# Fitting a nanobody to a DUF86 domain-containing protein

The target was a DUF86 domain-containing protein from Rhodospirillales, and its largely helical site posed a problem of mixed chemistry. Methionine, isoleucine and leucine lay beside arginine, glutamine and asparagine, so a binder had to cover oily side chains without leaving polar groups buried and unpaired. All structures and binding effects described here were computed, and none was measured.

Target sequence: MTRDFVDYLADMLDYAEKARAFVGAMTPGELSADEKTYLATVRAIEIVGEAARHIPPEFRDRFPAIPWRQMVAMRNILAHNYEGADPKIIHRTATANLSDLIALLPEAIAAAKGE

Starting nanobody: EVQLVESGGGLVQAGDSLRLSCTASGRDFSKQIMAWFRQAPGKEREFVSVIAVFFLLTDYADSVRGRFSISADSAKNTVYLQMNSLKPEDTAVYYCAVDDGSPDDPNAGNDEFSHWGQGTQVTVSS

Residues are numbered sequentially along each chain, without an antibody numbering scheme. Each round added mutations to the reference, meaning the best design up to that point. CDR1, CDR2 and CDR3 are the nanobody's binding loops.

## Round 1: glutamine in place of Ile33, tyrosine in place of Phe55

In the starting design, Ile33 of CDR1 rested against the target's Arg69, Gln70 and Ala73. Phe55 of CDR2 nestled among the target's Gln70, Met71, Met74, Thr93 and Asn97. In the glutamine and tyrosine variant, the predicted interaction was greatly weakened.

No reliable bound arrangement emerged. Both mutations put polar groups where hydrocarbon had touched the target, and burying them may have been costly, though their effects could not be separated.

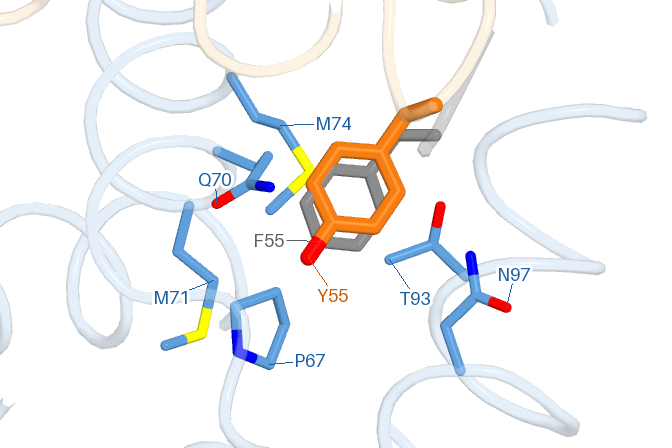
Tyrosine in place of Phe55 near target Gln70, Met71 and Met74, with the old side chain gray, the new one orange and target residues blue. The close-ups each come from a single predicted structure, whose polar contacts are dashed; the text follows the consensus of the predictions, so the two can differ.

## Round 2: arginine in place of Phe54, isoleucine in place of Asp100

Phe54 of CDR2 lay against the target's Pro67, Gln70 and Asn97, with a backbone hydrogen bond to Gln70. The nanobody's Asp100, in CDR3, only grazed target Arg69. The affinity predicted for this pair trailed that of the reference.

Arg54 kept the Pro67 and Gln70 contacts and formed a salt bridge with the target's own Asp100, while Ile100 made a backbone hydrogen bond to Arg69. However, position 54 no longer packed against Asn97, Phe55 left target Thr93, and Lys31 lost its bond to the backbone of target Pro64. An exposed salt bridge competes with water, and this one perhaps could not repay those losses.

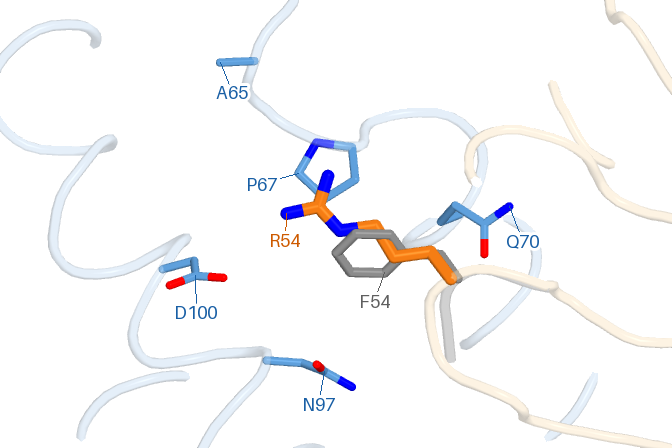
Arginine in place of Phe54, with target Pro67, Gln70, Asn97 and Asp100.

## Round 3: glutamine in place of Ile33, valine in place of Phe55

Ile33 still covered the target's Arg69, Gln70 and Ala73, and Phe55 the patch around Met71 and Met74. Should the binder carry glutamine and valine there, the calculation indicated, its affinity would fall sharply.

The complex could not be modelled with confidence. Valine is nonpolar but much smaller than phenylalanine and may have left a gap. Because Gln33 was also present in round 1, it could equally have caused both results.

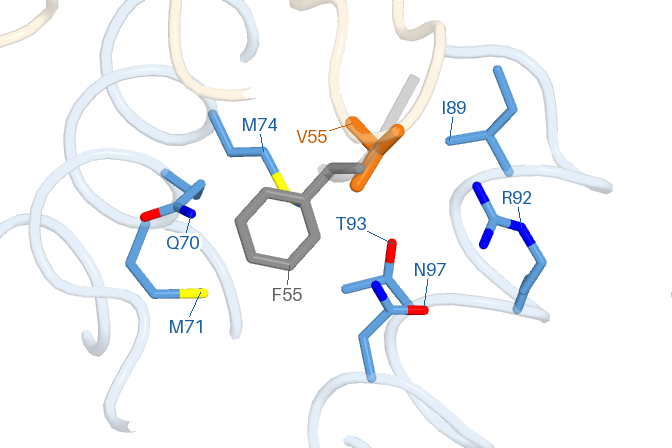
Valine in place of Phe55, with target Gln70, Met71, Met74 and Thr93.

## Round 4: glycine in place of Ser30, phenylalanine in place of Ala52

Ser30 of CDR1 brushed target Gln70, and Ala52 of CDR2 just reached Gln70, Ala73 and Ile77. Judged against the reference, this variant's modelled hold on the target was far looser.

It found no dependable position on the target. A rigid ring may have been too bulky for the space beside the helix, or glycine may have made CDR1 too flexible.

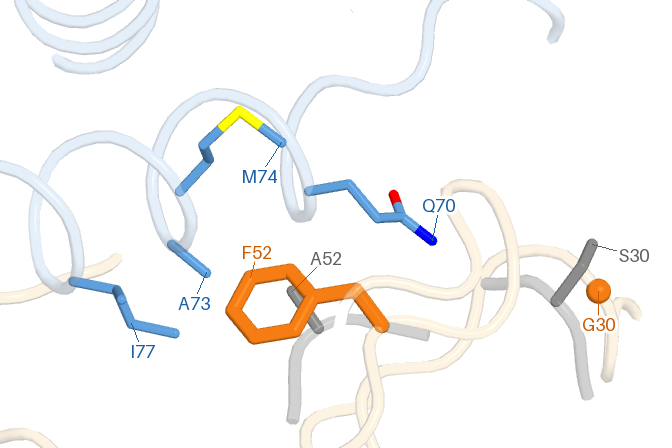
Phenylalanine in place of Ala52 and glycine in place of Ser30, with target Gln70, Ala73, Met74 and Ile77.

## Round 5: tryptophan in place of Val50, alanine in place of Leu56

Within CDR2, Val50 leaned on target Ile77, while Leu56 lightly touched target Ile89 and Arg92. The variant was expected to show much weaker binding than the reference.

Its placement was too uncertain for contacts to be read. Tryptophan plausibly crowded a spot that valine already filled, although trimming Leu56 may also have mattered.

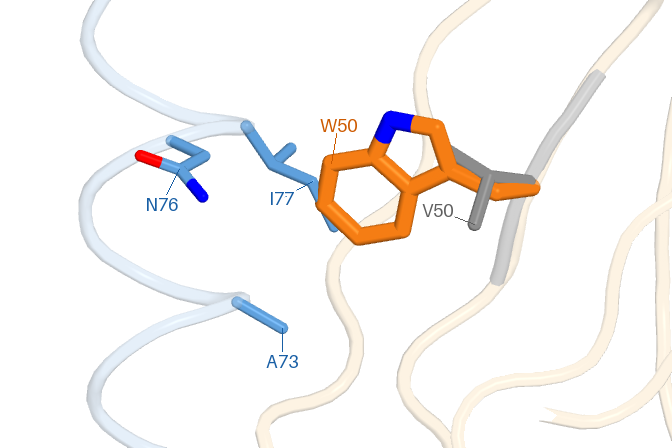
Tryptophan in place of Val50 beside target Ala73, Asn76 and Ile77, with the variant laid onto the earlier design's pose.

## Round 6: isoleucine in place of Val53, leucine in place of Phe54

The nanobody's Val53 and Phe54 both hydrogen-bonded to target Gln70 through the backbone, and the Phe54 ring touched Pro67, Gln70 and Asn97. In the isoleucine and leucine variant, the predicted interaction was essentially preserved, and the reference stayed unchanged.

Both backbone bonds survived. Leu54 packed against Pro67 and Gln70, though not Asn97, and added a backbone bond to Arg92, while Asp59 gained contact with target His80. A sizeable aliphatic side chain could apparently stand in for the ring.

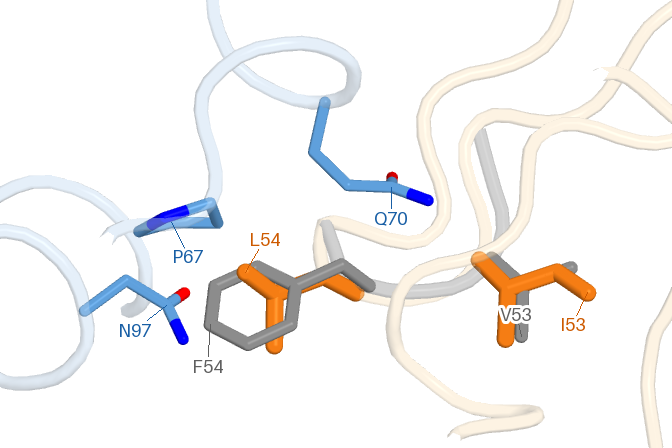
Leucine in place of Phe54 and isoleucine in place of Val53, with target Pro67, Gln70 and Asn97.

## Round 7: proline in place of Asp59

Asp59 of CDR2 sat against the target's Ile77 and Asn81. The computed affinity conferred by proline fell far short of the reference's.

No trustworthy complex was obtained. Proline lacks a backbone amide hydrogen and restricts the chain's geometry, so it may have distorted the strand supporting CDR2.

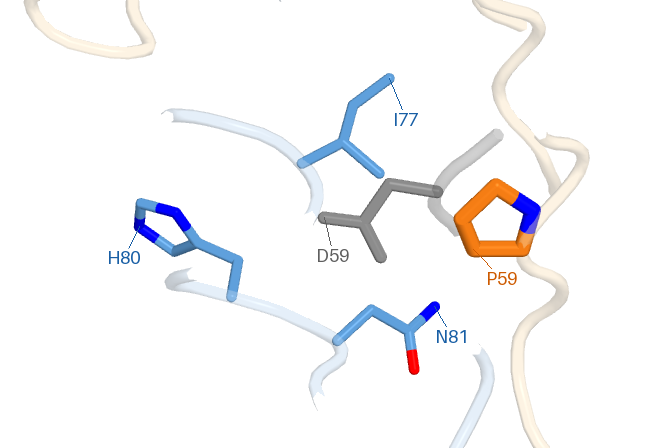
Proline in place of Asp59, with target Ile77, His80 and Asn81.

## Round 8: leucine in place of Ala52, phenylalanine in place of Pro106

Ala52 made only glancing contact with the target's Gln70, Ala73 and Ile77, and Pro106 of CDR3 had no lasting contact at all. With leucine and phenylalanine at these positions, affinity was predicted to rise, and the variant became the reference.

Leu52 settled against Ala73, Met74 and Ile77. Phe106 covered Ala73, Asn76 and Ile77 and made a backbone hydrogen bond to Asn76. Ser30 gained a backbone bond to Gln70, while Ile33 left Ala73 and Val50 left Ile77. Together the new side chains probably covered the helix's nonpolar face more fully, with leucine perhaps fitting where the ring of round 4 could not.

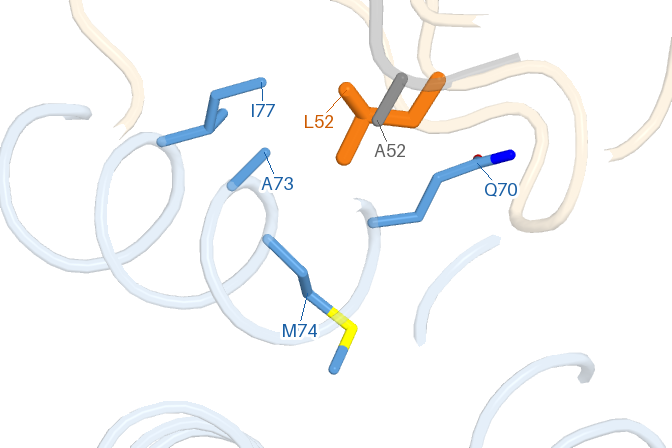
Leucine in place of Ala52, with target Gln70, Ala73, Met74 and Ile77.

## Round 9: phenylalanine in place of Leu52, alanine in place of Phe54

Leu52 now lay on the target's Ala73, Met74 and Ile77, and Phe54 on Pro67, Gln70 and Asn97. Beside the reference, this variant's predicted grip was much looser.

The model offered no credible binding geometry. As in round 4, phenylalanine at 52 accompanied a large loss, which suggested crowding. Yet alanine at 54 also removed most of a contacting side chain, so the cause remained uncertain.

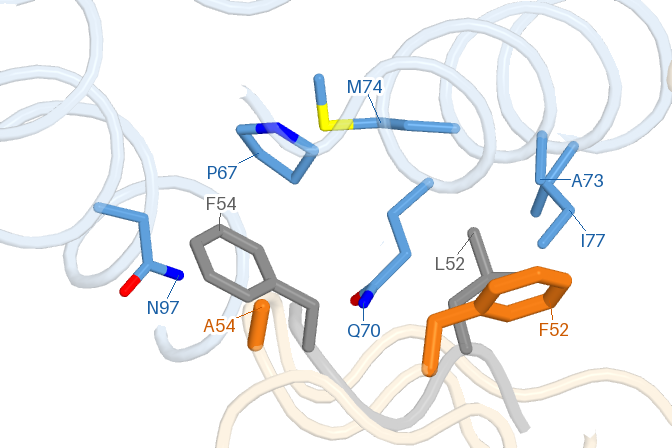
Alanine in place of Phe54 and phenylalanine in place of Leu52, with target Pro67, Gln70, Ala73, Met74 and Ile77.

## Round 10: serine in place of Gly101

Gly101 of CDR3 skimmed target Arg69. The serine variant was expected to bind on par with the reference and was not carried forward.

Ser101 formed a backbone hydrogen bond to Arg69. Such a bond may merely replace one made to water, so a new contact need not bring a gain.

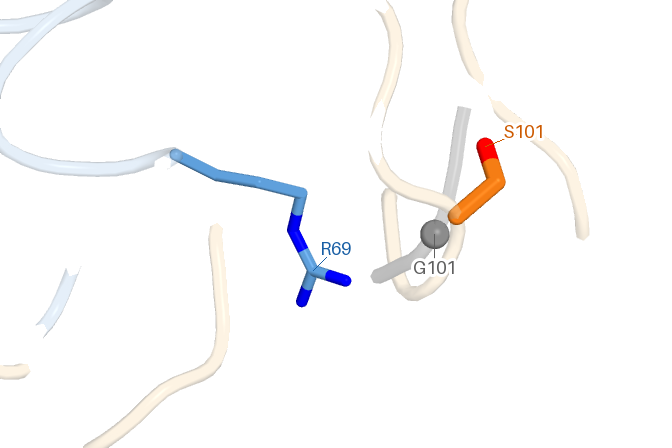
Serine in place of Gly101, with target Arg69.

## Round 11: leucine in place of Phe55

Phe55 touched the target's Gln70, Met71, Met74, Thr93 and Asn97, and its backbone now bonded to Arg92. In the leucine variant, the modelled interaction was weakened.

Leu55 retained Gln70, Met74 and Asn97 but no longer reached Met71 or Thr93. Its backbone bonded to Gln70 instead of Arg92, and Val53 lost its own bond to Gln70. This lone mutation suggested that the patch favored phenylalanine's size and flat shape, beyond simple hydrophobicity.

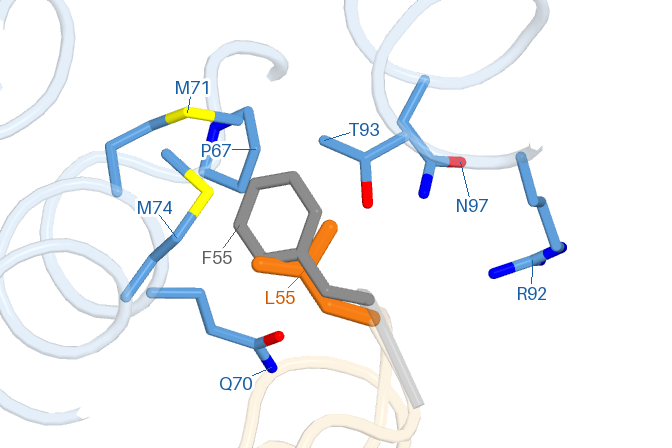
Leucine in place of Phe55, with target Gln70, Met71, Met74, Thr93 and Asn97.

## Round 12: serine in place of Pro103

Pro103 of CDR3 made a backbone hydrogen bond to target Arg69. The predicted affinity conferred by serine exceeded that of the reference, and the mutation was kept.

Ser103 preserved that bond, and the new contacts appeared nearby: Asp105 packed against target Arg53 and made a backbone bond to Arg69. Removing proline's constraint may have let the loop settle closer to these arginines.

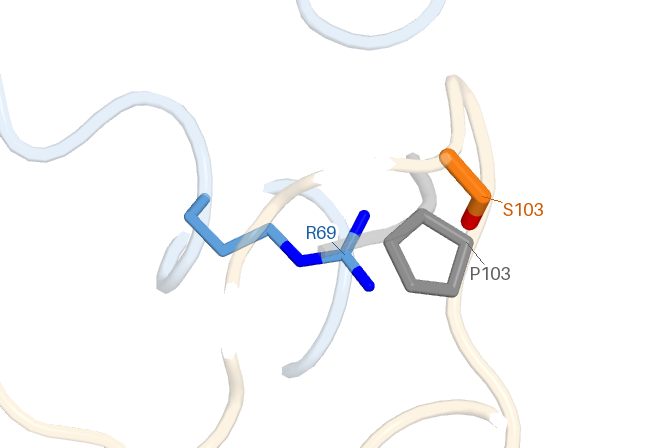
Serine in place of Pro103, with target Arg69.

## Round 13: methionine in place of Lys31, leucine in place of Gln32

In the reference, these CDR1 residues engaged the target through backbone hydrogen bonds to Gln70. Should the binder carry methionine and leucine instead, its affinity was expected to rise. This variant became the reference.

Both bonds remained. Met31 also packed against Ala65 and Pro67 in a target loop, and Phe55 gained contact with Pro67. Uncharged methionine plausibly suited that nonpolar surface better than lysine, although Leu32 may have shared in the gain.

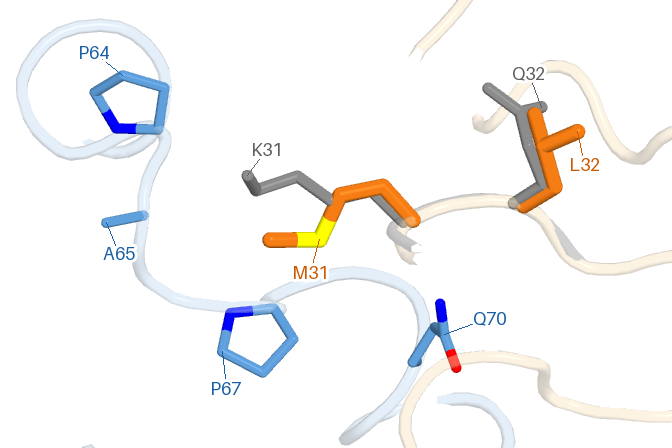
Methionine in place of Lys31 and leucine in place of Gln32, with target Pro64, Ala65, Pro67 and Gln70.

## Round 14: isoleucine in place of Thr58

Thr58 of CDR2 had only marginal contact with target Ile77. Relative to the reference, the isoleucine variant's computed hold was far looser.

Ile58 remained just as peripheral. Leu52 gained packing against Gln70, but Phe54 lost it, Phe55 lost its bond to Arg92, and Asp105 left target Arg53. These shifts did not readily explain so large a drop; threonine may have helped to shape the loop.

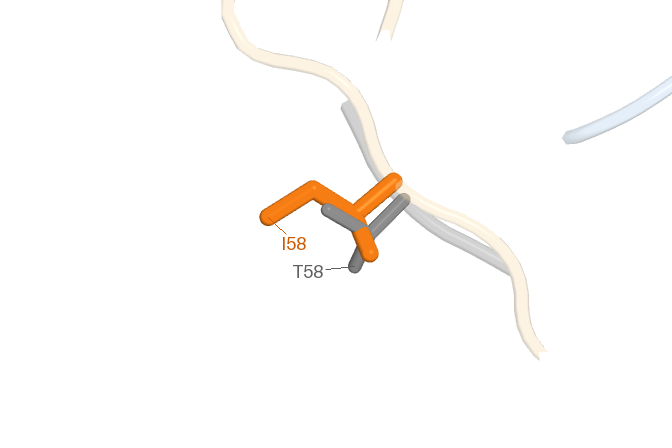
Isoleucine in place of Thr58, with no target residue close enough to be drawn.

## Round 15: isoleucine in place of Thr58, leucine in place of Asp104

Thr58 sat at the fringe of target Ile77, and Asp104 of CDR3 grazed the target's Arg53, Arg69 and Val72. The variant was predicted to show much weaker binding than the reference.

Leu104 packed broadly against the target's Arg53, Arg60, Trp68, Arg69 and Val72, while Ile58 brushed Ile89. Among other shifts, Met31 left Ala65, and Phe54 lost its packing on Gln70 and traded a backbone bond to Arg92 for one to Asn97. Ile58 alone had produced a large predicted loss, so it probably weighed here too. Leu104 did not rescue it, and its own value remained unknown.

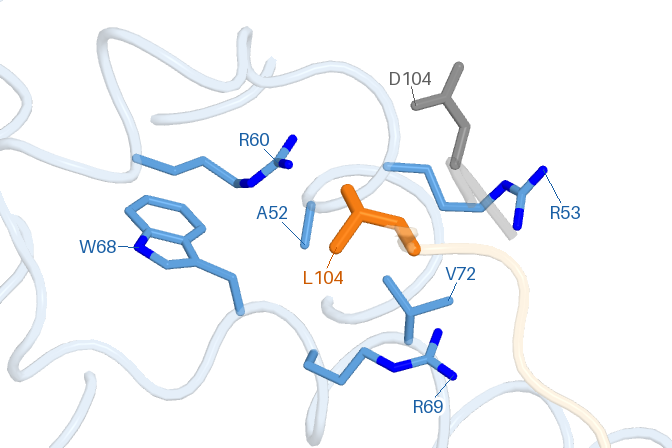
Leucine in place of Asp104, with target Arg53, Arg60, Trp68, Arg69 and Val72.

## The final design

The best design was that of round 13, carrying Met31, Leu32, Leu52, Ser103 and Phe106. It was predicted to bind far better than the starting nanobody, and its interface was modelled with confidence.

Final nanobody: EVQLVESGGGLVQAGDSLRLSCTASGRDFSMLIMAWFRQAPGKEREFVSVILVFFLLTDYADSVRGRFSISADSAKNTVYLQMNSLKPEDTAVYYCAVDDGSSDDFNAGNDEFSHWGQGTQVTVSS

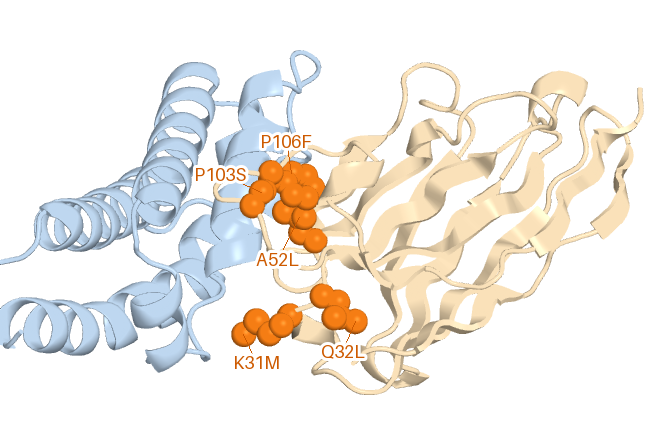
The whole final complex, with the target pale blue, the binder pale orange and side chains that differ from the start as orange spheres.

## What this target wants from a binder

The predictions favored well-fitted nonpolar side chains over the target's helical face: phenylalanine at binder position 55 against Met71 and Met74, Leu57 beside Ile77 and Leu78, and Leu52 paired with Phe106 around Ala73. Near target Pro67, they favored Met31 paired with Leu32, and phenylalanine or leucine at 54.

The polar contacts of the favored design centered on target Gln70, which bonded to the backbones of CDR1 and CDR2, and target Arg69, which formed salt bridges with the binder's Asp99 and Glu112 and backbone bonds with Ser103 and Asp105. Serine was preferred to proline at 103.

The predictions argued most directly against leucine at 55, isoleucine at 58 and proline at 59, each tested alone. Glutamine at 33, tryptophan at 50, phenylalanine at 52, arginine or alanine at 54, and tyrosine or valine at 55 were disfavored only in combinations, so they warranted more tentative caution.